User: Which surface does this nanobody cover on its target, a bacterial acyltransferase?

Target: MITPSELISFPGGRLEIGNSVYINRGTTISAFKSVTIGNNCQIGTHCIITDNDLHSAEDHLARPESRPVVIEDDTWLGTRVIVLKGVTIGRGSSIGAGSVVTRSIPRHSIAAGVPARVIRRLETR

Starting nanobody: QVKLEESGGGLVQAGGSLRLSCAASGSISRGTRIGWFRQAPGKEREFVADITLWNNRTYYADSVKGRFTIYRDNYKNTVYLQMNSLKPEDTAVYYCNAINENTIEEYWGQGTQVTVSS

Predicted structure:
């Protein structure tokens, strides 16, 4: 179930959303290359999930890099979570409200903060 | 605030069974994960199992898979740990744990002793 939010797939980009996904209002998902959301995920209000910096290339540097974002099955994103390019959030993990996820999160983990850090891994290796 | 009250611990022979209960009261949201950790003397507290209230997904430590089952009563905020085929190495204090997945607030019970004799 998706309430009012912005789901944007740019030309050549791919946005895939699995079954039983709840995306709460005010969330923006932008796919320049690839964003995948697995099954049974709960996405809070006003999240930002993007596989690209969305910066203009106004200086002489190369265009902004895009790297796929994957949110695996059974993931909980709290209110106002930001997920940046190249991040995979592992199956069954939770991201606390207000976090900025700049690095991938292992499966069955709880992470929070700016930048997000794993505060508990709940599964043995 | 959330309060957790464990029960069901005790002394049992190897190969036996016990069922632990964790009664959760207070402000429990569906964005809560409730489960069990255990700590044997001289060892670090280790994860055993948990269940997410929002979708009832269960997770188990490898050491207990196939022997332990975590489940909840849909009518109340009580989580059970059915422990079968108990081994002496399962001897520990078992703690109920709850964590709000949105705010990351965490709560612990007082623990219940499980002793498995050979």
């Amino acid at each position: 179930m998706i309430t009012p939010s912005e789901l944007i797939s740019f030309p050549g980009g791919r946005l895939e959303i699995g079954n039983s996904v709840y995306i709460n209002r005010g969330t923006t998902i932008s796919a320049f290359k690839s964003v995948t959301i697995g099954n049974n995920c709960q996405i809070g209000t006003h999240c930002i999930i993007t596989d690209n910096d969305l910066h203009s290339a106004e200086d002489h540097l190369a265009r902004p890099e895009s790297r796929p974002v994957v949110i695996e099955d059974d993931t909980w994103l709290g209110t106002r979570v930001i997920v940046l390019k190249g991040v995979t959030i592992g199956r069954g993990s939770s991201i606390g409200a207000g976090s900025v996820v700049t690095r991938s999160i292992p499966r069955h983990s709880i992470a929070a903060g700016v930048p997000a850090r794993v505060i508990r891994r709940l599964e043995t290796r | 605030q959330v309060k957790l009250e464990e029960s069901g611990g005790g002394l049992v022979q190897a190969g036996g069974s016990l069922r632990l209960s964790c009664a959760a009261s207070g402000s429990i949201s569906r964005g809560t994960r409730i489960g069990w950790f255990r700590q044997a003397p001289g060892k670090e507290r280790e994860f055993v199992a948990d269940i997410t209230l929002w979708n009832n997904r269960t997770y188990y430590a490898d050491s207990v898979k196939g022997r332990f089952t975590i489940y909840r009563d849909n009518y109340k905020n009580t989580v059970y740990l059915q422990m079968n085929s108990l081994k002496p190495e399962d001897t520990a204090v078992y703690y109920c744990n709850a964590i709000n997945e949105n705010t990351i607030e965490e709560y612990w019970g007082q623990g219940t002793q499980v002793t498995v004799s050979s």

Expert: It covers strands and loops that carry target Asn40, Asp74, Trp76, His108, Ile110, Ile119 and Arg120. All structures here are predicted, and the binding outcomes are computed from their interfaces, not measured.

User: What do the nanobody swaps p.Gly31Pro, p.Trp54Tyr, p.Tyr59Phe and p.Ile104Phe do?

Expert: Predicted affinity decreases sharply. Originally, binder Trp54 in CDR2 spreads over the target around Gln42 and Trp76, while Ile104 in CDR3 meets target Gly96 and Ile119. The candidate has no reliable placement, so contacts cannot identify the cause.

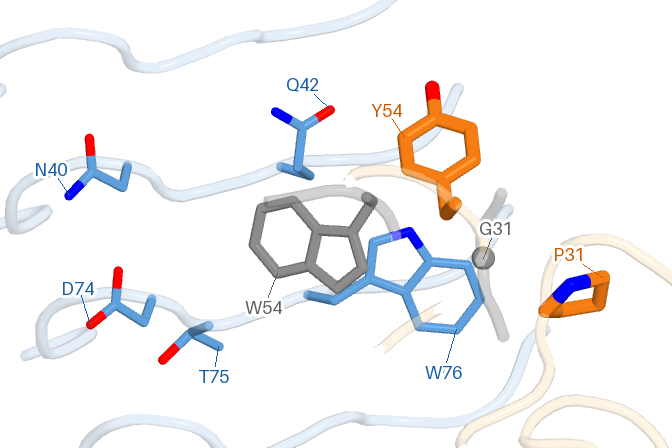
The swaps p.Trp54Tyr and p.Gly31Pro appear with target Gln42, Asp74 and Trp76, with old side chains gray, new ones orange and target residues blue. These views use one predicted model apiece and draw its polar contacts as dashes; the description keeps to bonds found in a majority of the models.

User: What about p.Arg33Ala with p.Ile104Thr?

Expert: This scores far below the start. Alanine in CDR1 cannot supply arginine's hydrogen bonds to target Gly92, Ser94 and His108. That may matter, but the modelled binding position is uncertain.

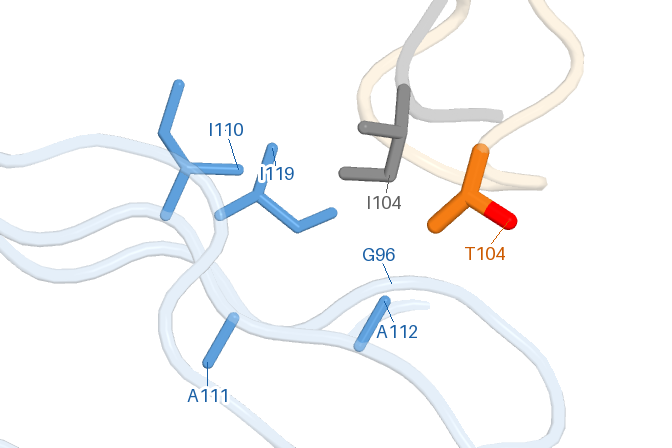
Here p.Ile104Thr is drawn with target Gly96, Ile110 and Ile119.

User: And p.Arg30Ser, p.Trp54Phe, p.Glu101Gln and p.Glu106Asp?

Expert: Predicted affinity increases, making this the best design so far. Binder Phe54 touches only target Gln42, and position 30 still lacks a steady partner. In CDR3, Gln101 keeps the hydrogen bond to target Ser94, and the shorter Asp106 keeps the salt bridge to target Arg120. Binder Arg33 loses hydrogen bonds, so the contacts leave the gain unexplained.

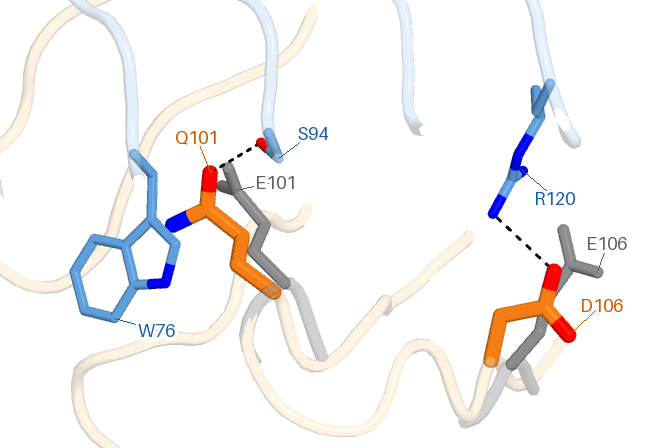
Target Trp76, Ser94 and Arg120 accompany p.Glu101Gln and p.Glu106Asp.

User: Building on that, how do p.Thr52Gln and p.Ile104Thr fare?

Expert: They are expected to enhance affinity, and both carry forward. In CDR2, the longer Gln52 hydrogen-bonds to the backbone of target Asp74, whereas threonine has no lasting partner. Binder Thr104 keeps target Ile119 but gives up Gly96 and Ile110, and binder Phe54 gains target Cys41 and Trp76. Better seating of CDR2 may outweigh the lost packing.

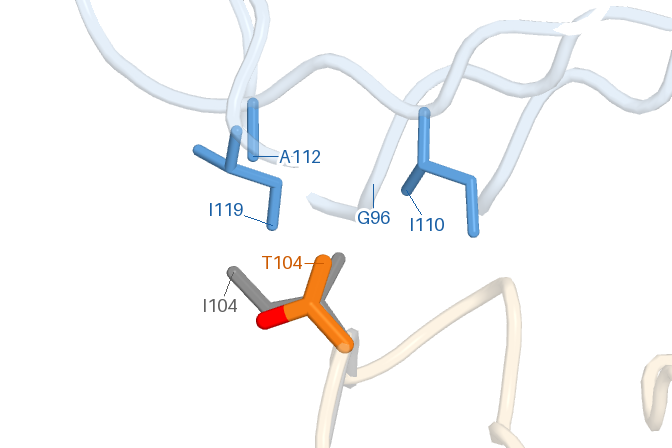
The view shows p.Ile104Thr with target Gly96, Ile110 and Ile119.

User: What follows from p.Asn102Asp and p.Thr104Val?

Expert: Predicted affinity is essentially unchanged, so neither is kept. In CDR3, Asp102 trades a hydrogen bond to the backbone of target Thr79 for bonding and packing with target Trp76. Valine, similar in shape to threonine, also rests against target Ile119.

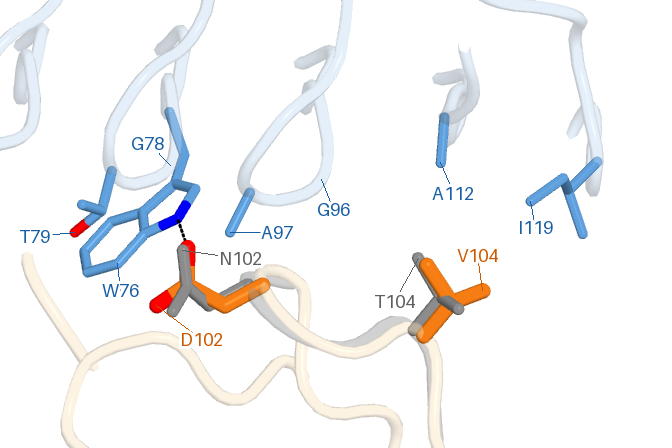
Target Trp76, Thr79 and Ile119 are shown with p.Asn102Asp and p.Thr104Val.

User: And p.Gln52Thr, p.Phe54Trp, p.Gln101Glu and p.Thr104Ile?

Expert: Predicted affinity is much lower than for the best design so far. The nanobody shifts, and its position 52 loses the bond to target Asp74. Binder Trp54 and Ile104 both touch more of the target, so broader contact alone does not ensure a better prediction.

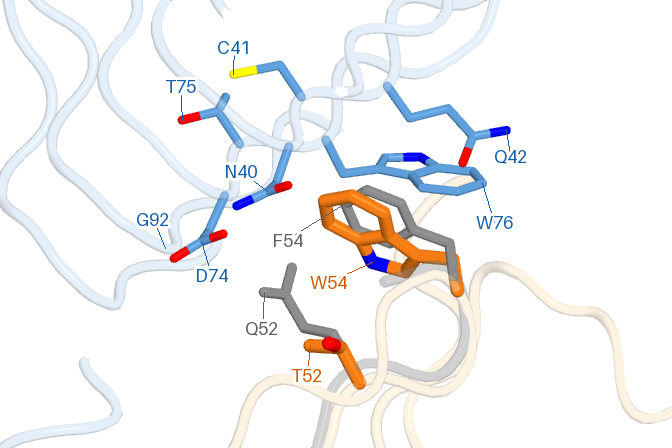
Here p.Phe54Trp and p.Gln52Thr appear with target Gln42, Asp74 and Trp76.

User: How about p.Asn55Asp and p.Ile99Pro?

Expert: They are expected to reduce affinity greatly, and no dependable complex emerges. Beforehand, binder Asn55 bonds to the backbone of target Asn40, and binder Ile99 lies against target Ile110. Aspartate might repel nearby target Asp74, and proline might distort CDR3.

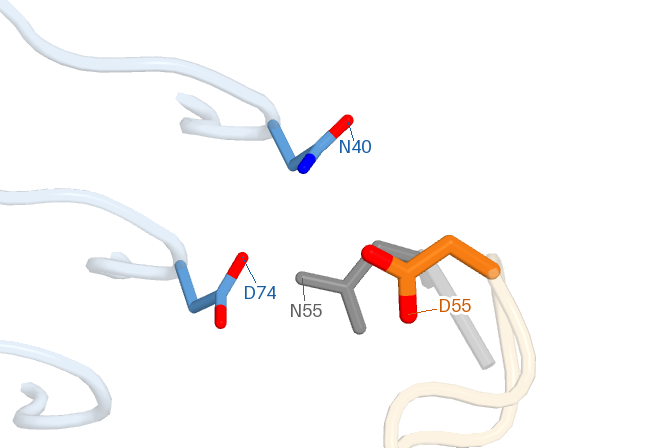
The swap p.Asn55Asp is overlaid on the earlier pose beside target Asn40 and Asp74.

User: What happens with p.Ser30Ala, p.Gln52Arg, p.Phe54Asn and p.Asn97His?

Expert: Predicted affinity decreases. Binder Arg52 preserves the bond to target Asp74, but binder Asn54 exchanges aromatic packing for a hydrogen bond to target Gln42. In CDR3, His97 merely grazes target Arg120, which asparagine hydrogen-bonds. Either loss could contribute.

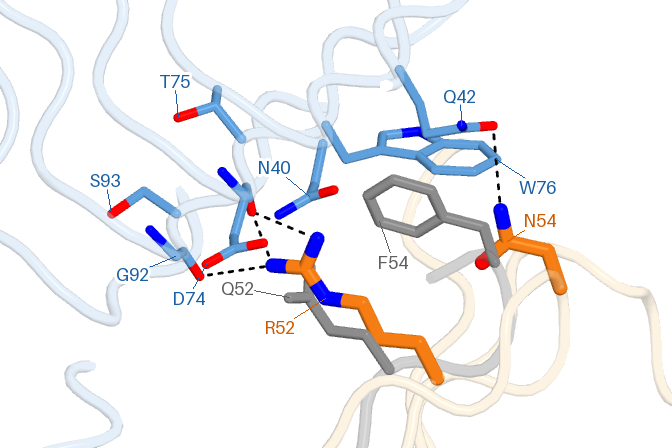
Target Gln42, Asp74 and Trp76 are drawn with p.Phe54Asn and p.Gln52Arg.

User: And p.Phe54Trp with p.Asp106Glu?

Expert: This candidate scores far below the best design so far. Both positions keep their partners, yet binder Gln52, Asn55 and Asn97 lose hydrogen bonds to target Asp74, Asn40 and Arg120, respectively. The larger side chains may push their neighbours out of alignment.

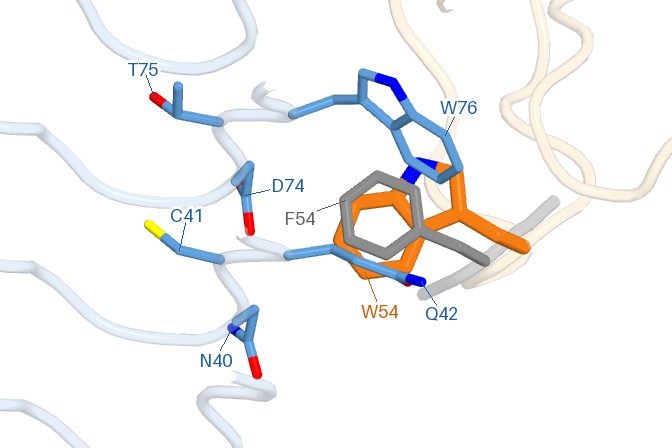
The close-up shows p.Phe54Trp with target Cys41, Gln42 and Trp76.

User: What do p.Arg57Ser and p.Asn102Asp do?

Expert: Predicted affinity is higher, and this becomes the best design so far. In CDR2, Ser57 still touches target Asp74 but gives up arginine's salt bridge there and its bond to target Asn40. Binder Asn55 gains a hydrogen bond to that same aspartate, and binder Asp102 again engages target Trp76, whose ring NH suits a carboxylate. Since Asp102 is neutral when paired with Val104, serine may be helping, though no candidate isolates it.

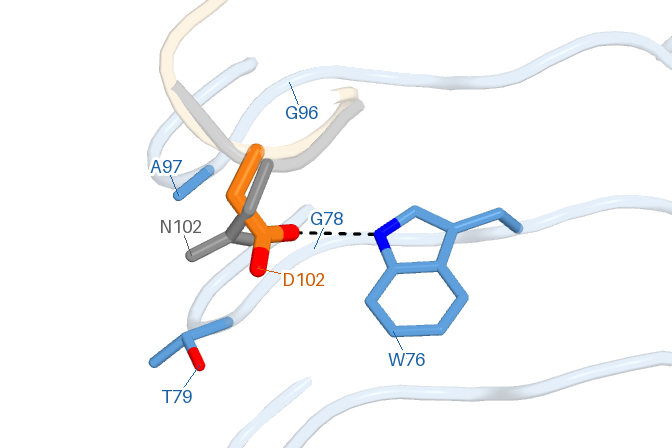
Here p.Asn102Asp is shown with target Trp76, Thr79 and Ala97.

User: How do p.Ser30Arg and p.Phe54Trp compare?

Expert: Predicted affinity is lower. Binder Arg30 only brushes the target, while Trp54 extends onto target Asn40, Asp74 and Thr75. Every candidate restoring tryptophan loses ground, suggesting that phenylalanine fits better, although other swaps always accompany it.

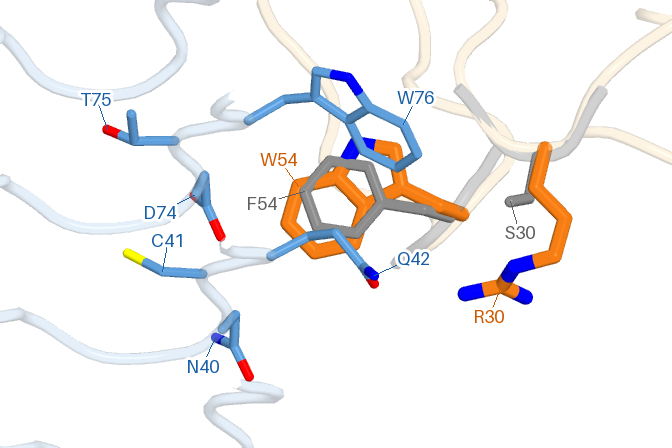
Target Gln42, Asp74 and Trp76 appear with p.Phe54Trp and p.Ser30Arg.

User: What about p.Ser30Asn and p.Tyr59Asn?

Expert: Predicted affinity stays about level, so neither is adopted. Binder position 30 still skims target Trp76. In CDR2, Asn59 retains contact with target His108 and adds a hydrogen bond to the backbone of target Leu122, so a ring seems dispensable here.

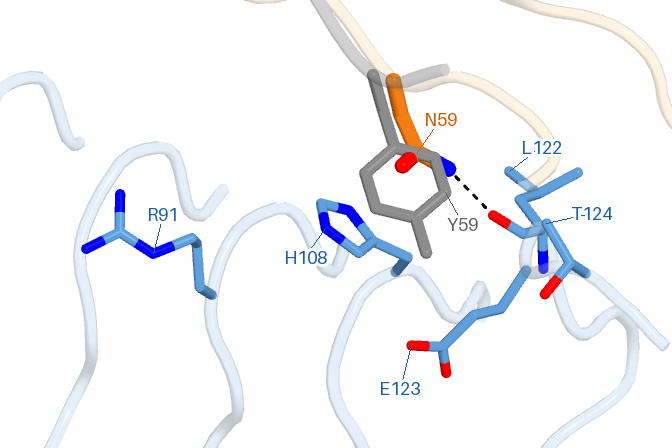
The view shows p.Tyr59Asn with target His108 and Leu122.

User: And p.Arg33Lys, p.Asn55Ile, p.Tyr59Arg and p.Ile99Phe?

Expert: Predicted affinity decreases steeply. Isoleucine cannot reproduce the side-chain hydrogen bonds of binder Asn55, and phenylalanine might crowd target Ile110. Without a trustworthy pose, these remain conjectures.

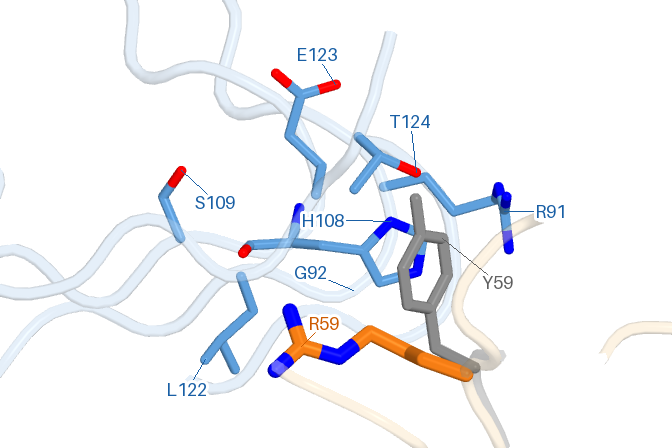
Overlaid on the earlier pose, p.Tyr59Arg appears with target Arg91, His108 and Leu122.

User: What comes of p.Gly31Met, p.Asp50Val, p.Tyr59Gln and p.Ile99Asp?

Expert: The candidate scores far below the best design so far and cannot be placed reliably. Binder Gly31 and Asp50 make only glancing contacts beforehand. Binder Asp99 would put a charge against hydrophobic target Ile110, one plausible cost.

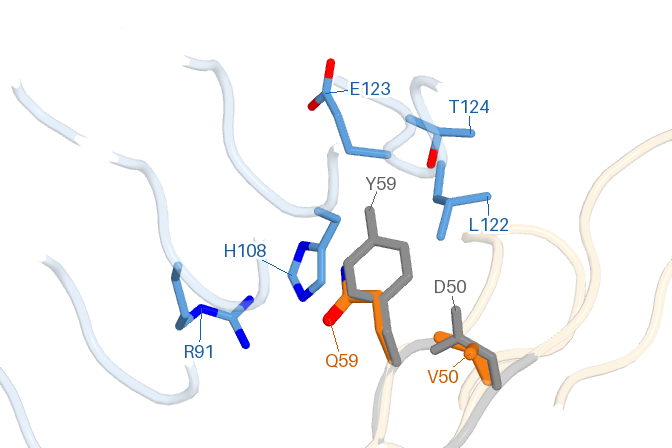
The swaps p.Tyr59Gln and p.Asp50Val are superimposed on the earlier pose near target His108 and Leu122.

User: How about p.Ser30Lys and p.Asn55Thr?

Expert: They are expected to reduce affinity substantially. Binder Lys30, like serine, hardly reaches target Trp76. Binder Thr55 leans on target Gln42 and loses the hydrogen bonds to target Asn40 and Asp74, while binder Arg33 and Gln52 lose their bonds to the target backbone. Asparagine may therefore help position the wider interface.

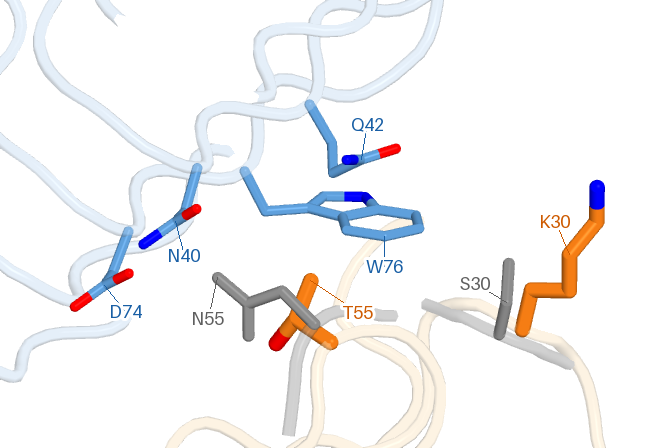
Target Asn40, Gln42, Asp74 and Trp76 accompany p.Asn55Thr and p.Ser30Lys.

User: And p.Phe54Glu, p.Asn55Pro, p.Ser57Thr and p.Tyr59Val?

Expert: Predicted affinity is much lower, with no convincing bound arrangement. CDR2 loses both the ring that meets target Trp76 and the amide that bonds to target Asp74, which could unseat the loop.

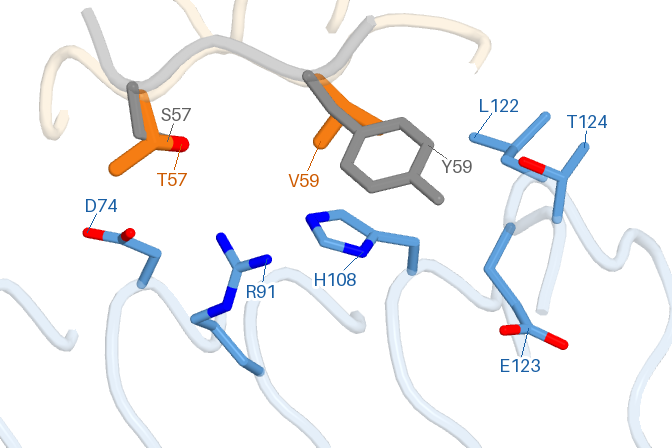
Laid onto the earlier pose, p.Tyr59Val and p.Ser57Thr appear with target Asp74 and His108.

User: Which design is best overall?

Expert: The one combining p.Arg30Ser, p.Thr52Gln, p.Trp54Phe, p.Arg57Ser, p.Glu101Gln, p.Asn102Asp, p.Ile104Thr and p.Glu106Asp. Its predicted affinity is far higher than the start's, and its interface is confidently modelled.

Sequence: QVKLEESGGGLVQAGGSLRLSCAASGSISSGTRIGWFRQAPGKEREFVADIQLFNNSTYYADSVKGRFTIYRDNYKNTVYLQMNSLKPEDTAVYYCNAINQDTTEDYWGQGTQVTVSS

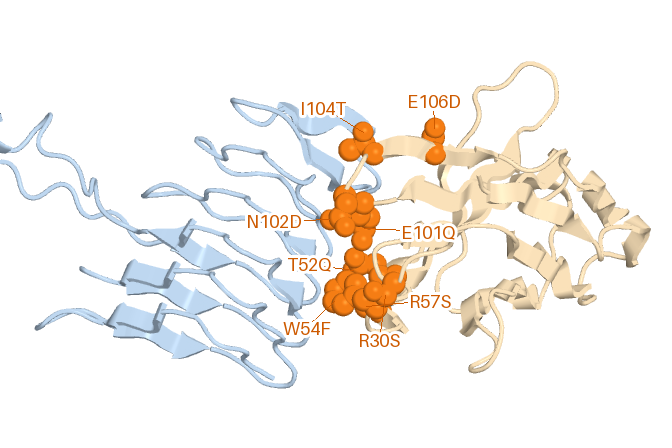
The whole complex shows the target in pale blue and the binder in pale orange, with side chains that differ from the start as orange spheres.

User: What does this target want from a binder?

Expert: In CDR2, the predictions favor amides at 52 and 55 that hydrogen-bond around target Asn40 and Asp74, phenylalanine at 54 against target Cys41, Gln42 and Trp76, and perhaps a small residue at 57. In CDR1, they favor keeping Arg33, which bonds to the backbone of target Gly92.

In CDR3, they favor polar Gln101 and Asp102 at target Ser94 and Trp76, hydrophobic Ile99 on target Ile110, a compact branched residue at 104 on target Ile119, and Asn97 and acidic Asp106 holding target Arg120. Binder positions 30 and 59 tolerate asparagine.

The predictions argue against tryptophan or polar residues at binder position 54 and against replacing Asn55 or Ile99, though all these preferences are inferred from swaps made in combination.